# Substitutions in a helical minibinder against NusB

The target was the transcription antitermination protein NusB from Chloroflexota: MGVTQKPEIFTNMLRRNRSKGRSLALQTLFEIDLTKHHMDDVLGHLMVESDLDENHLKFAREIVFGVLDKKKQIDSLIAECATEREVGDLSSLDKSVLRMGILELLDFSDTPPKVVVNEAVELAKIYGSDNSYKFVNGVLGSVLQKLKIKE

The starting design was a minibinder of 89 residues: MSEKEKRKKLYRKLARELRDKAYKKAMQLSNIAPEEEAAKLFEKIQKLNEELQKILEETDDIDEGFKEYLEKMEKILKKIEELIEKMKQ

The predicted pose of the binder on its target:
């Protein structure tokens, strides 16, 4: 009869670790975009020394590889949905958060879209400028509408 | 596990935490300063961490190496915070 408590505690633990996985993926994507370092080198120095277990490192790698593989598709969506700014004027941070969020909306159907957006907004609050989180929220909301994904 | 190996593990953990803090601050700086400033900071942070890993693997006096690493990383963190305040005007 303890099944209800055990799954909830386990689920909360997985959510916290995924947030750290997303932070690692964001740092990786940001460094690649900013420095033009090779992906393998960036992954090597950021992920080899991480405390995250292998499943969450795999999650971070899948996000990074997915973004790089689909970068043109993702950037096209950003250009269509970012009505107040040109894509070329976006900071590397804002681009990285948006690319990662869009990749999750496209390829990670097991993650509820509201969770994807909320996590992206939180990353923008932690790493971005004072206005980044509002911008990220607006663009991802527009992407959800364009992809016809419910909330 | 030997005392030296326990200390290496501790130093790697502390270095990782400090690196992540410094990267976070450099990412925040990139929003309000030229991105080349942030890129240069990423390079410096990476070099310091690579140097520490070599010291931890290749030398017997890891305590002095880690102390030197801490001093350099604290200077980087302080510089980043000063730049952030300056750029906010």
């Amino acid at each position: 009869m303890g099944v209800t408590q055990k799954p909830e505690i386990f689920t909360n633990m997985l959510r916290r670790n995924r947030s750290k996985g997303r932070s690692l993926a964001l740092q990786t994507l940001f460094e690649i975009d900013l420095t033009k370092h090779h992906m393998d080198d960036v992954l090597g120095h950021l992920m080899v020394e991480s405390d995250l277990d292998e499943n969450h490192l795999k999650f971070a790698r899948e996000i990074v590889f997915g973004v790089l593989d689909k970068k043109k598709q993702i950037d096209s969506l950003i250009a269509e949905c970012a009505t107040e700014r040109e894509v070329g004027d976006l900071s590397s941070l804002d681009k990285s958060v948006l690319r990662m969020g869009i990749l999750e909306l496209l390829d990670f159907s097991d993650t509820p879209p509201k969770v994807v957006v909320n996590e992206a907004v939180e990353l923008a609050k932690i790493y971005g400028s004072d206005n980044s989180y509002k911008f990220v929220n607006g663009v991802l909301g527009s992407v959800l509408q364009k992809l016809k994904i419910k909330e | 596990m030997s005392e030296k190996e326990k200390r290496k593990k501790l130093y790697r953990k502390l270095a990782r935490e400090l690196r992540d803090k410094a990267y976070k601050k450099a990412m925040q700086l990139s929003n309000i300063a030229p991105e080349e400033e942030a890129a240069k900071l990423f390079e410096k942070i990476q070099k310091l961490n690579e140097e520490l890993q070599k010291i931890l693997e290749e030398t017997d006096d890891i305590d002095e190496g880690f102390k030197e690493y801490l001093e350099k990383m604290e200077k980087i963190l302080k510089k980043i915070e000063e730049l952030i305040e300056k750029m906010k005007q």

The site on NusB combined nonpolar and aromatic side chains (L26, F30, L34, L46, I126, Y127) with acidic ones (E31, E49) and the small residues S92, G128 and S129. The binder met it with helices 1 and 2. All structures and outcomes here were computed predictions, and none was tested by experiment. Each variant was made from the best design so far, the incumbent, and compared with it.

## R16→F/R19→H/A38→L

In binder helix 1, R16 lay against target E49 and hydrogen-bonded to its backbone, while R19 bonded to the backbone of target H45 and touched target L46. A38, in helix 2, only grazed target L34. Bearing these substitutions, the binder was predicted to bind less strongly. It could not be placed reliably. Losing the arginine hydrogen bonds may have mattered, but the substitutions could not be judged separately.

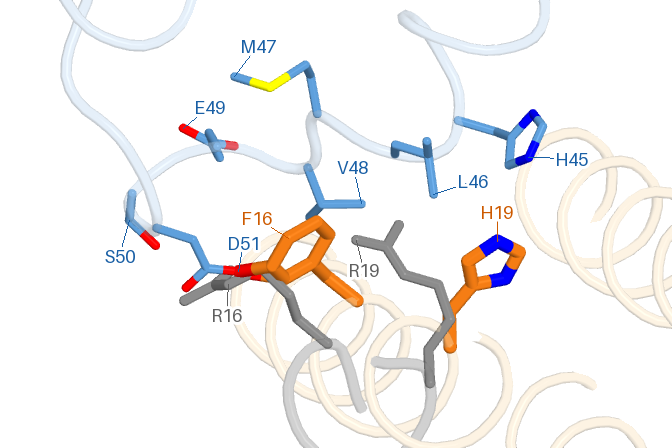
R16→F and R19→H are shown near target H45, L46 and E49, with old side chains gray, new ones orange and target residues blue. Only one of the repeated predictions is pictured each time, with dashes for its possible hydrogen bonds; the text goes by what most predictions agree on, which may be fewer bonds.

## R16→I/R19→Y/Q46→E

This variant replaced the same arginines, which reached the backbone of target E49 and H45, along with helix 2 residue Q46, which brushed target E31, H37 and H45. It performed worse than the incumbent in the prediction. No dependable binding geometry emerged. Removing positive charges and adding a negative one plausibly suited the acidic site poorly.

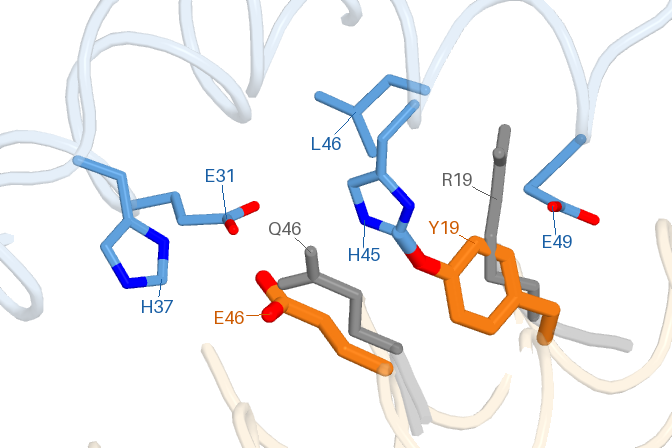
R19→Y and Q46→E are shown with target E31, H37, H45, L46 and E49.

## F42→H

F42, in binder helix 2, rested against target F30, E31 and L34. Following F42→H, the modelled complex was less stable. Its arrangement was uncertain, but the smaller, more polar histidine ring was probably a poorer partner for target F30 and L34.

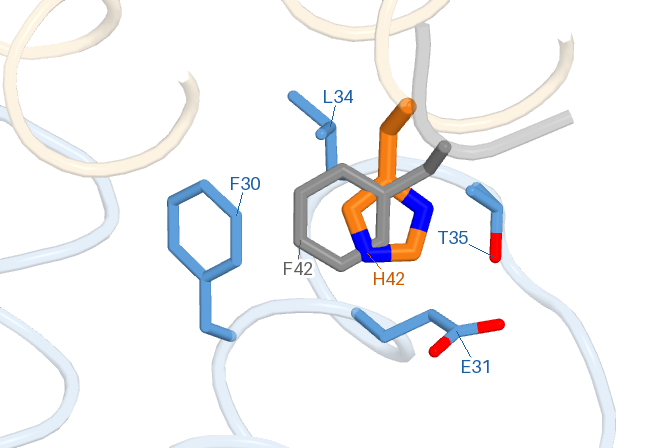
F42→H is shown with target F30, E31, L34 and T35.

## K88→E

K88 sat near the end of binder helix 3 and had no lasting contact with the target. The predicted effect of K88→E on binding was negative. The binder lacked a well-defined position, which contacts did not explain. Such sensitivity to a remote change suggested a fragile starting interface, and argued for caution in reading local chemistry into each loss.

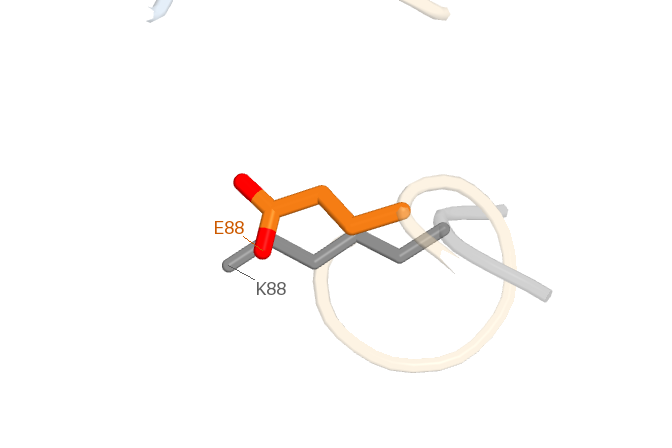
K88→E is shown with no target residue close enough to draw.

## D20→K/Q28→L/S30→L

In binder helix 1, D20 skimmed target Q27 and S30 leaned on target F30. Binder Q28 hydrogen-bonded to the backbone of target I126 and touched Y127. For this variant, the computed strength of binding shrank. The new contacts could not be established. Leucine could not supply the side-chain hydrogen bond of glutamine, one possible cost among the combined changes.

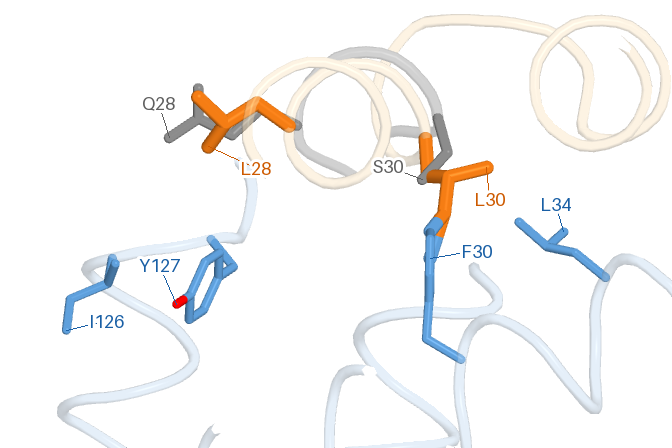
S30→L and Q28→L are shown with target F30, L34, I126 and Y127.

## R16→N

Binder R16, the partner of target E49 and its backbone, was changed alone. As a result of R16→N, some predicted affinity was lost. The model gave no trustworthy placement. Asparagine, like the phenylalanine and isoleucine tried earlier, lacked the reach and positive charge that may have suited this acidic stretch.

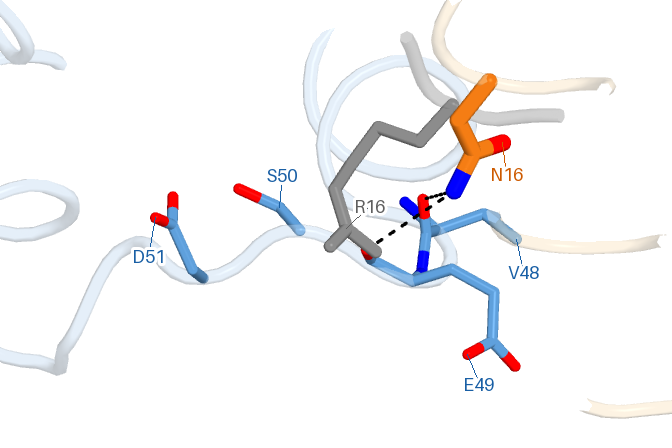
R16→N is shown with target V48, E49, S50 and D51.

## K24→Y/M27→I/N31→S

Along binder helix 1, K24 lay against target I126 and Y127, and M27 nestled among target L26, Q27, F30 and Y127. Binder N31 bonded to the backbone of target Y127 and touched the loop at G128 and S129. Bearing these substitutions, the binder was expected to bind less strongly. Its position was unresolved. Every changed residue had contacted target Y127, so a disturbed fit there was plausible.

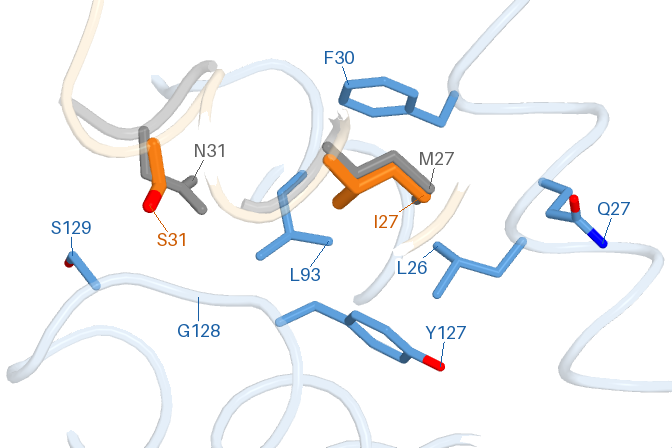
M27→I and N31→S are shown with target L26, Q27, F30, L93 and Y127 to S129.

## E35→Q

E35, in binder helix 2, touched target L34 and hydrogen-bonded to the side chain and backbone of target S92. The E35→Q variant was predicted to perform worse than the incumbent. It yielded no reliable contacts. Glutamine kept nearly the same shape without the charge, suggesting that a carboxylate was the better acceptor for target S92.

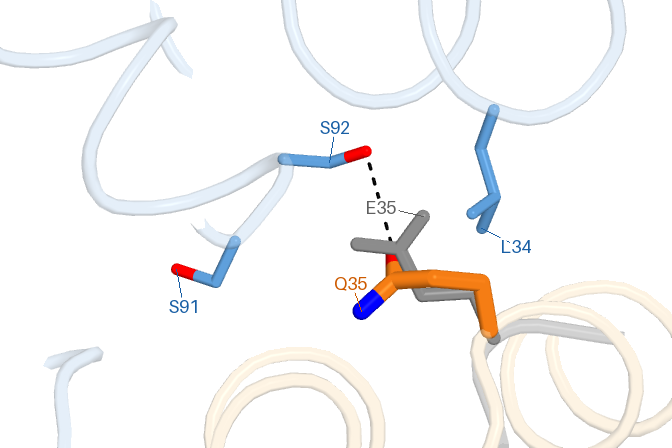
E35→Q is shown with target L34, S91 and S92.

## Y23→Q/Q28→G/E35→L

Binder Y23, in helix 1, rested on target L46. Binder Q28 engaged target I126 and Y127, and binder E35 met target L34 and S92. Following these substitutions, the computed complex was less stable. No clear binding mode remained. Possible costs included the missing aromatic ring, a helix loosened by glycine and the loss of the carboxylate beside target S92.

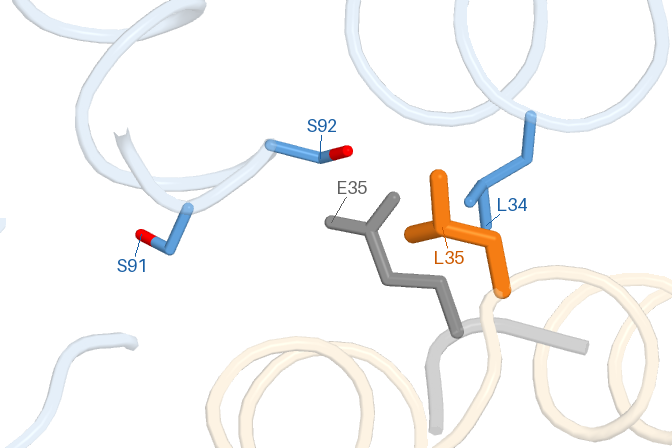
E35→L is shown with target L34, S91 and S92.

## N31→H

Binder N31 lay against target G128 and S129 while bonding to the backbone of Y127. The modelled effect of N31→H on binding was negative. Where the histidine would settle was unclear, but its ring may have been too bulky so close to the target loop.

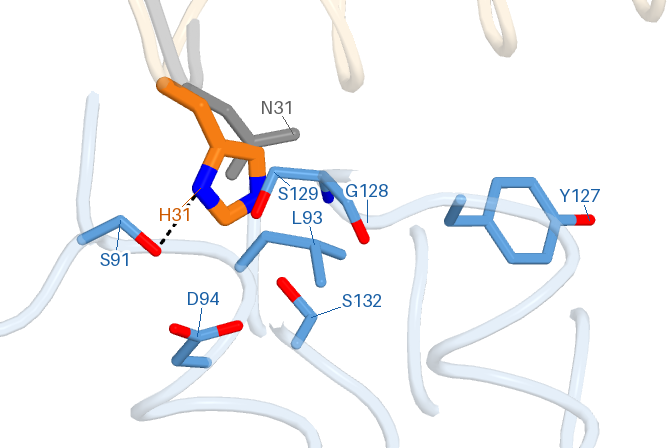
N31→H is shown with target L93, Y127, G128, S129 and S132.

## R19→Q

Binder R19, which bonded to the backbone of target H45 and touched target L46, was replaced alone. For the R19→Q variant, the predicted strength of binding shrank. The interface could not be resolved. Variants with histidine or tyrosine here had also lost ground, consistent with a preference for a long, positive side chain near target E49. The starting design remained the incumbent.

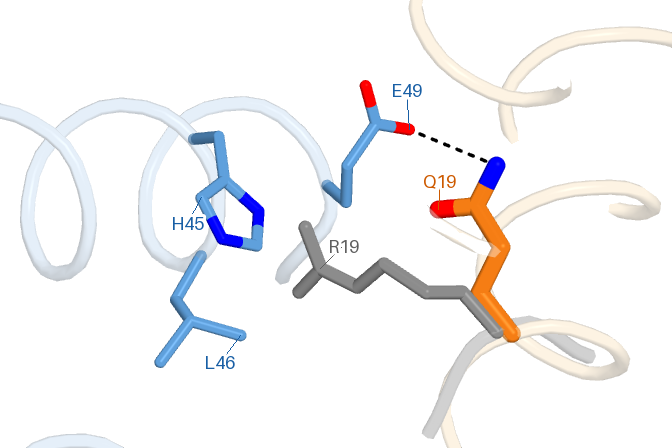
R19→Q is shown with target H45, L46 and E49.

## N31→A/E35→D/A39→L

Binder N31 hydrogen-bonded to the backbone of target Y127, and binder E35 to target S92, while A39 in helix 2 touched target L34. As a result of these substitutions, predicted affinity was gained, and the variant became the incumbent.

Binder A31 gave up the hydrogen bond but stayed against target G128 and S129. Binder D35 still touched target L34 and bonded to the S92 side chain, though no longer to its backbone. Binder L39 reached target T35 as well as L34. Wider packing by leucine, a compact helix-favoring alanine and a preserved carboxylate may all have contributed, but none was tested alone.

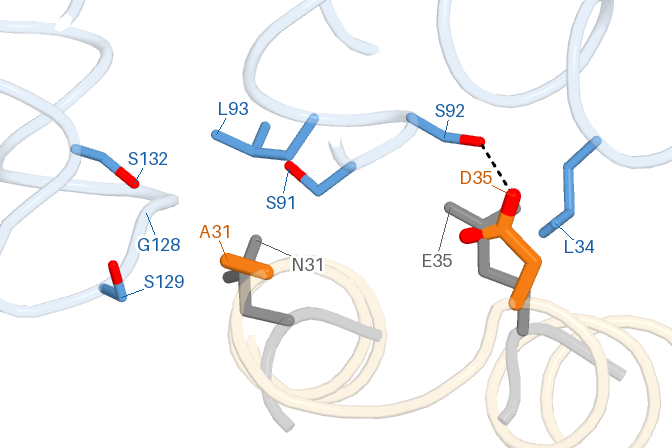
N31→A and E35→D are shown with target L34, S92, L93, G128 and S129.

## Q53→R

Q53, in helix 2 of the new incumbent, made no persistent contact with the target. Bearing Q53→R, the binder was predicted to bind more strongly, and the substitution was carried forward. R53 also stayed out of regular contact, so direct interactions did not explain the gain. Longer-range attraction to the acidic site was one possibility.

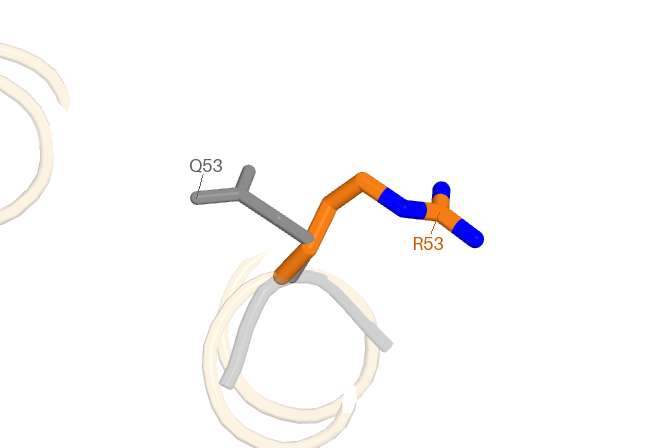
Q53→R is shown with no target residue near enough to draw.

## F42→M

Binder F42 still lay against target F30, E31 and L34. The F42→M variant performed about on par with the incumbent in the prediction and was not kept. M42 retained target F30 and E31 but lost L34. Elsewhere, binder R12 gained a salt bridge to target E49, and binder R19 lost a hydrogen bond to target H45. Set beside the histidine result, this suggested that nonpolar bulk mattered more here than a ring.

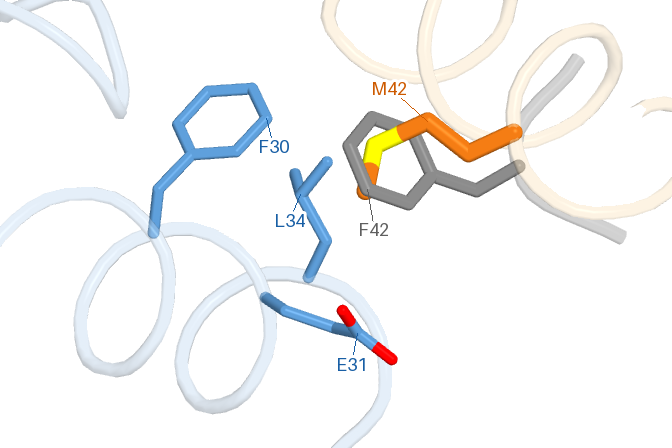
F42→M is shown with target F30, E31 and L34.

## M27→V

In the incumbent, binder M27 was surrounded by target L26, Q27, F30, L93 and Y127. Following M27→V, the modelled complex was far less stable, and methionine was retained. The variant had no credible placement. Short, β-branched valine probably could not fill the space reached by flexible methionine, a reading that also fitted the earlier variant containing isoleucine.

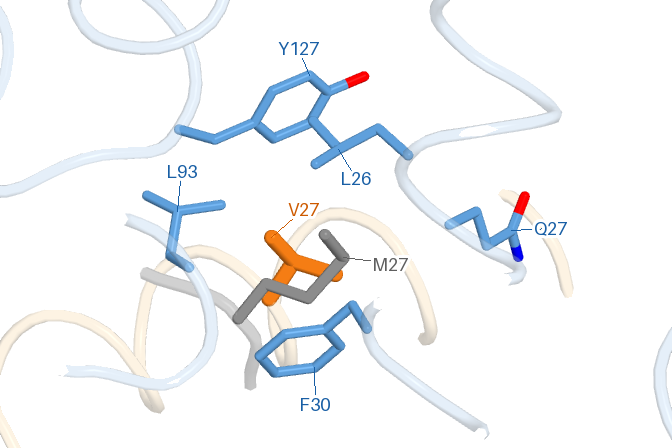
M27→V is shown with target L26, Q27, F30, L93 and Y127.

## Q46→L

In the incumbent, binder Q46 hydrogen-bonded from helix 2 to target E31. The predicted effect of Q46→L on binding was strongly positive, and the variant became the incumbent.

The new leucine rested against target E31, which now accepted a hydrogen bond from binder Y23. That tyrosine also gained contact with target Q27. Binder R19 traded its hydrogen bonding to target H45 for a salt bridge with target E49, while binder R12 lost contact with E49. Removing the glutamine may have freed target E31 for the tyrosine and let helix 1 settle more favorably.

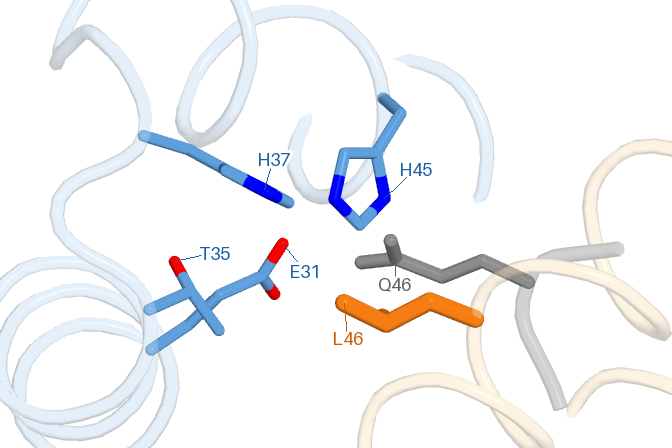
Q46→L is shown with target E31, T35, H37 and H45.

## The final design

The best design overall carried N31→A/E35→D/A39→L/Q46→L/Q53→R: MSEKEKRKKLYRKLARELRDKAYKKAMQLSAIAPDEEALKLFEKILKLNEELRKILEETDDIDEGFKEYLEKMEKILKKIEELIEKMKQ

It was predicted to bind far better than the starting design, with a confidently modelled interface.

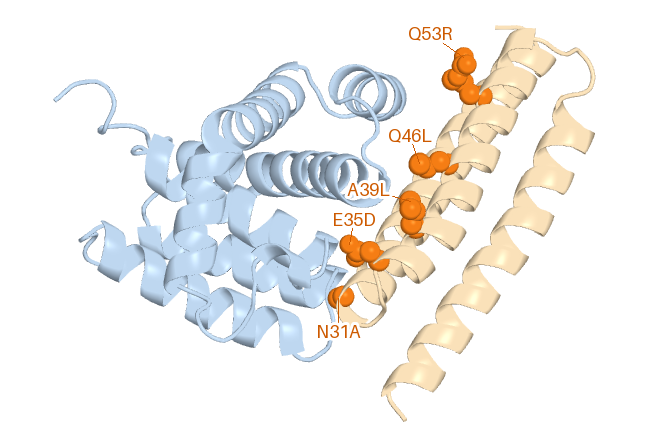
The whole final complex is shown with the target pale blue, the binder pale orange and the side chains that differ from the start as orange spheres.

## What the predictions favored against NusB

The predictions favored a nonpolar center on the binder. Position 27 suited a long, flexible methionine among target L26, F30, L93 and Y127. Position 42 accepted phenylalanine or methionine against target F30, and leucine at 39 covered target L34 and T35. Leucine at binder position 46 gave the largest gain from a single substitution, even though it removed a hydrogen bond.

Around that center, the favored binder kept R16 and R19 by target E49, Y23 bonded to target E31, and K24 and Q28 against target I126 and Y127. It placed a small alanine at 31 against the target loop and an acid at 35, although D35 finally retained only its contact with target L34. Arginine at 53 helped without a steady contact.

The predictions disfavored valine at binder position 27, histidine at 31 or 42, glutamate at 88, and removal of the charges at 16, 19 or 35. Most of those losses arose in a possibly fragile starting design, so the clearest warning was against shortening the side chain at 27.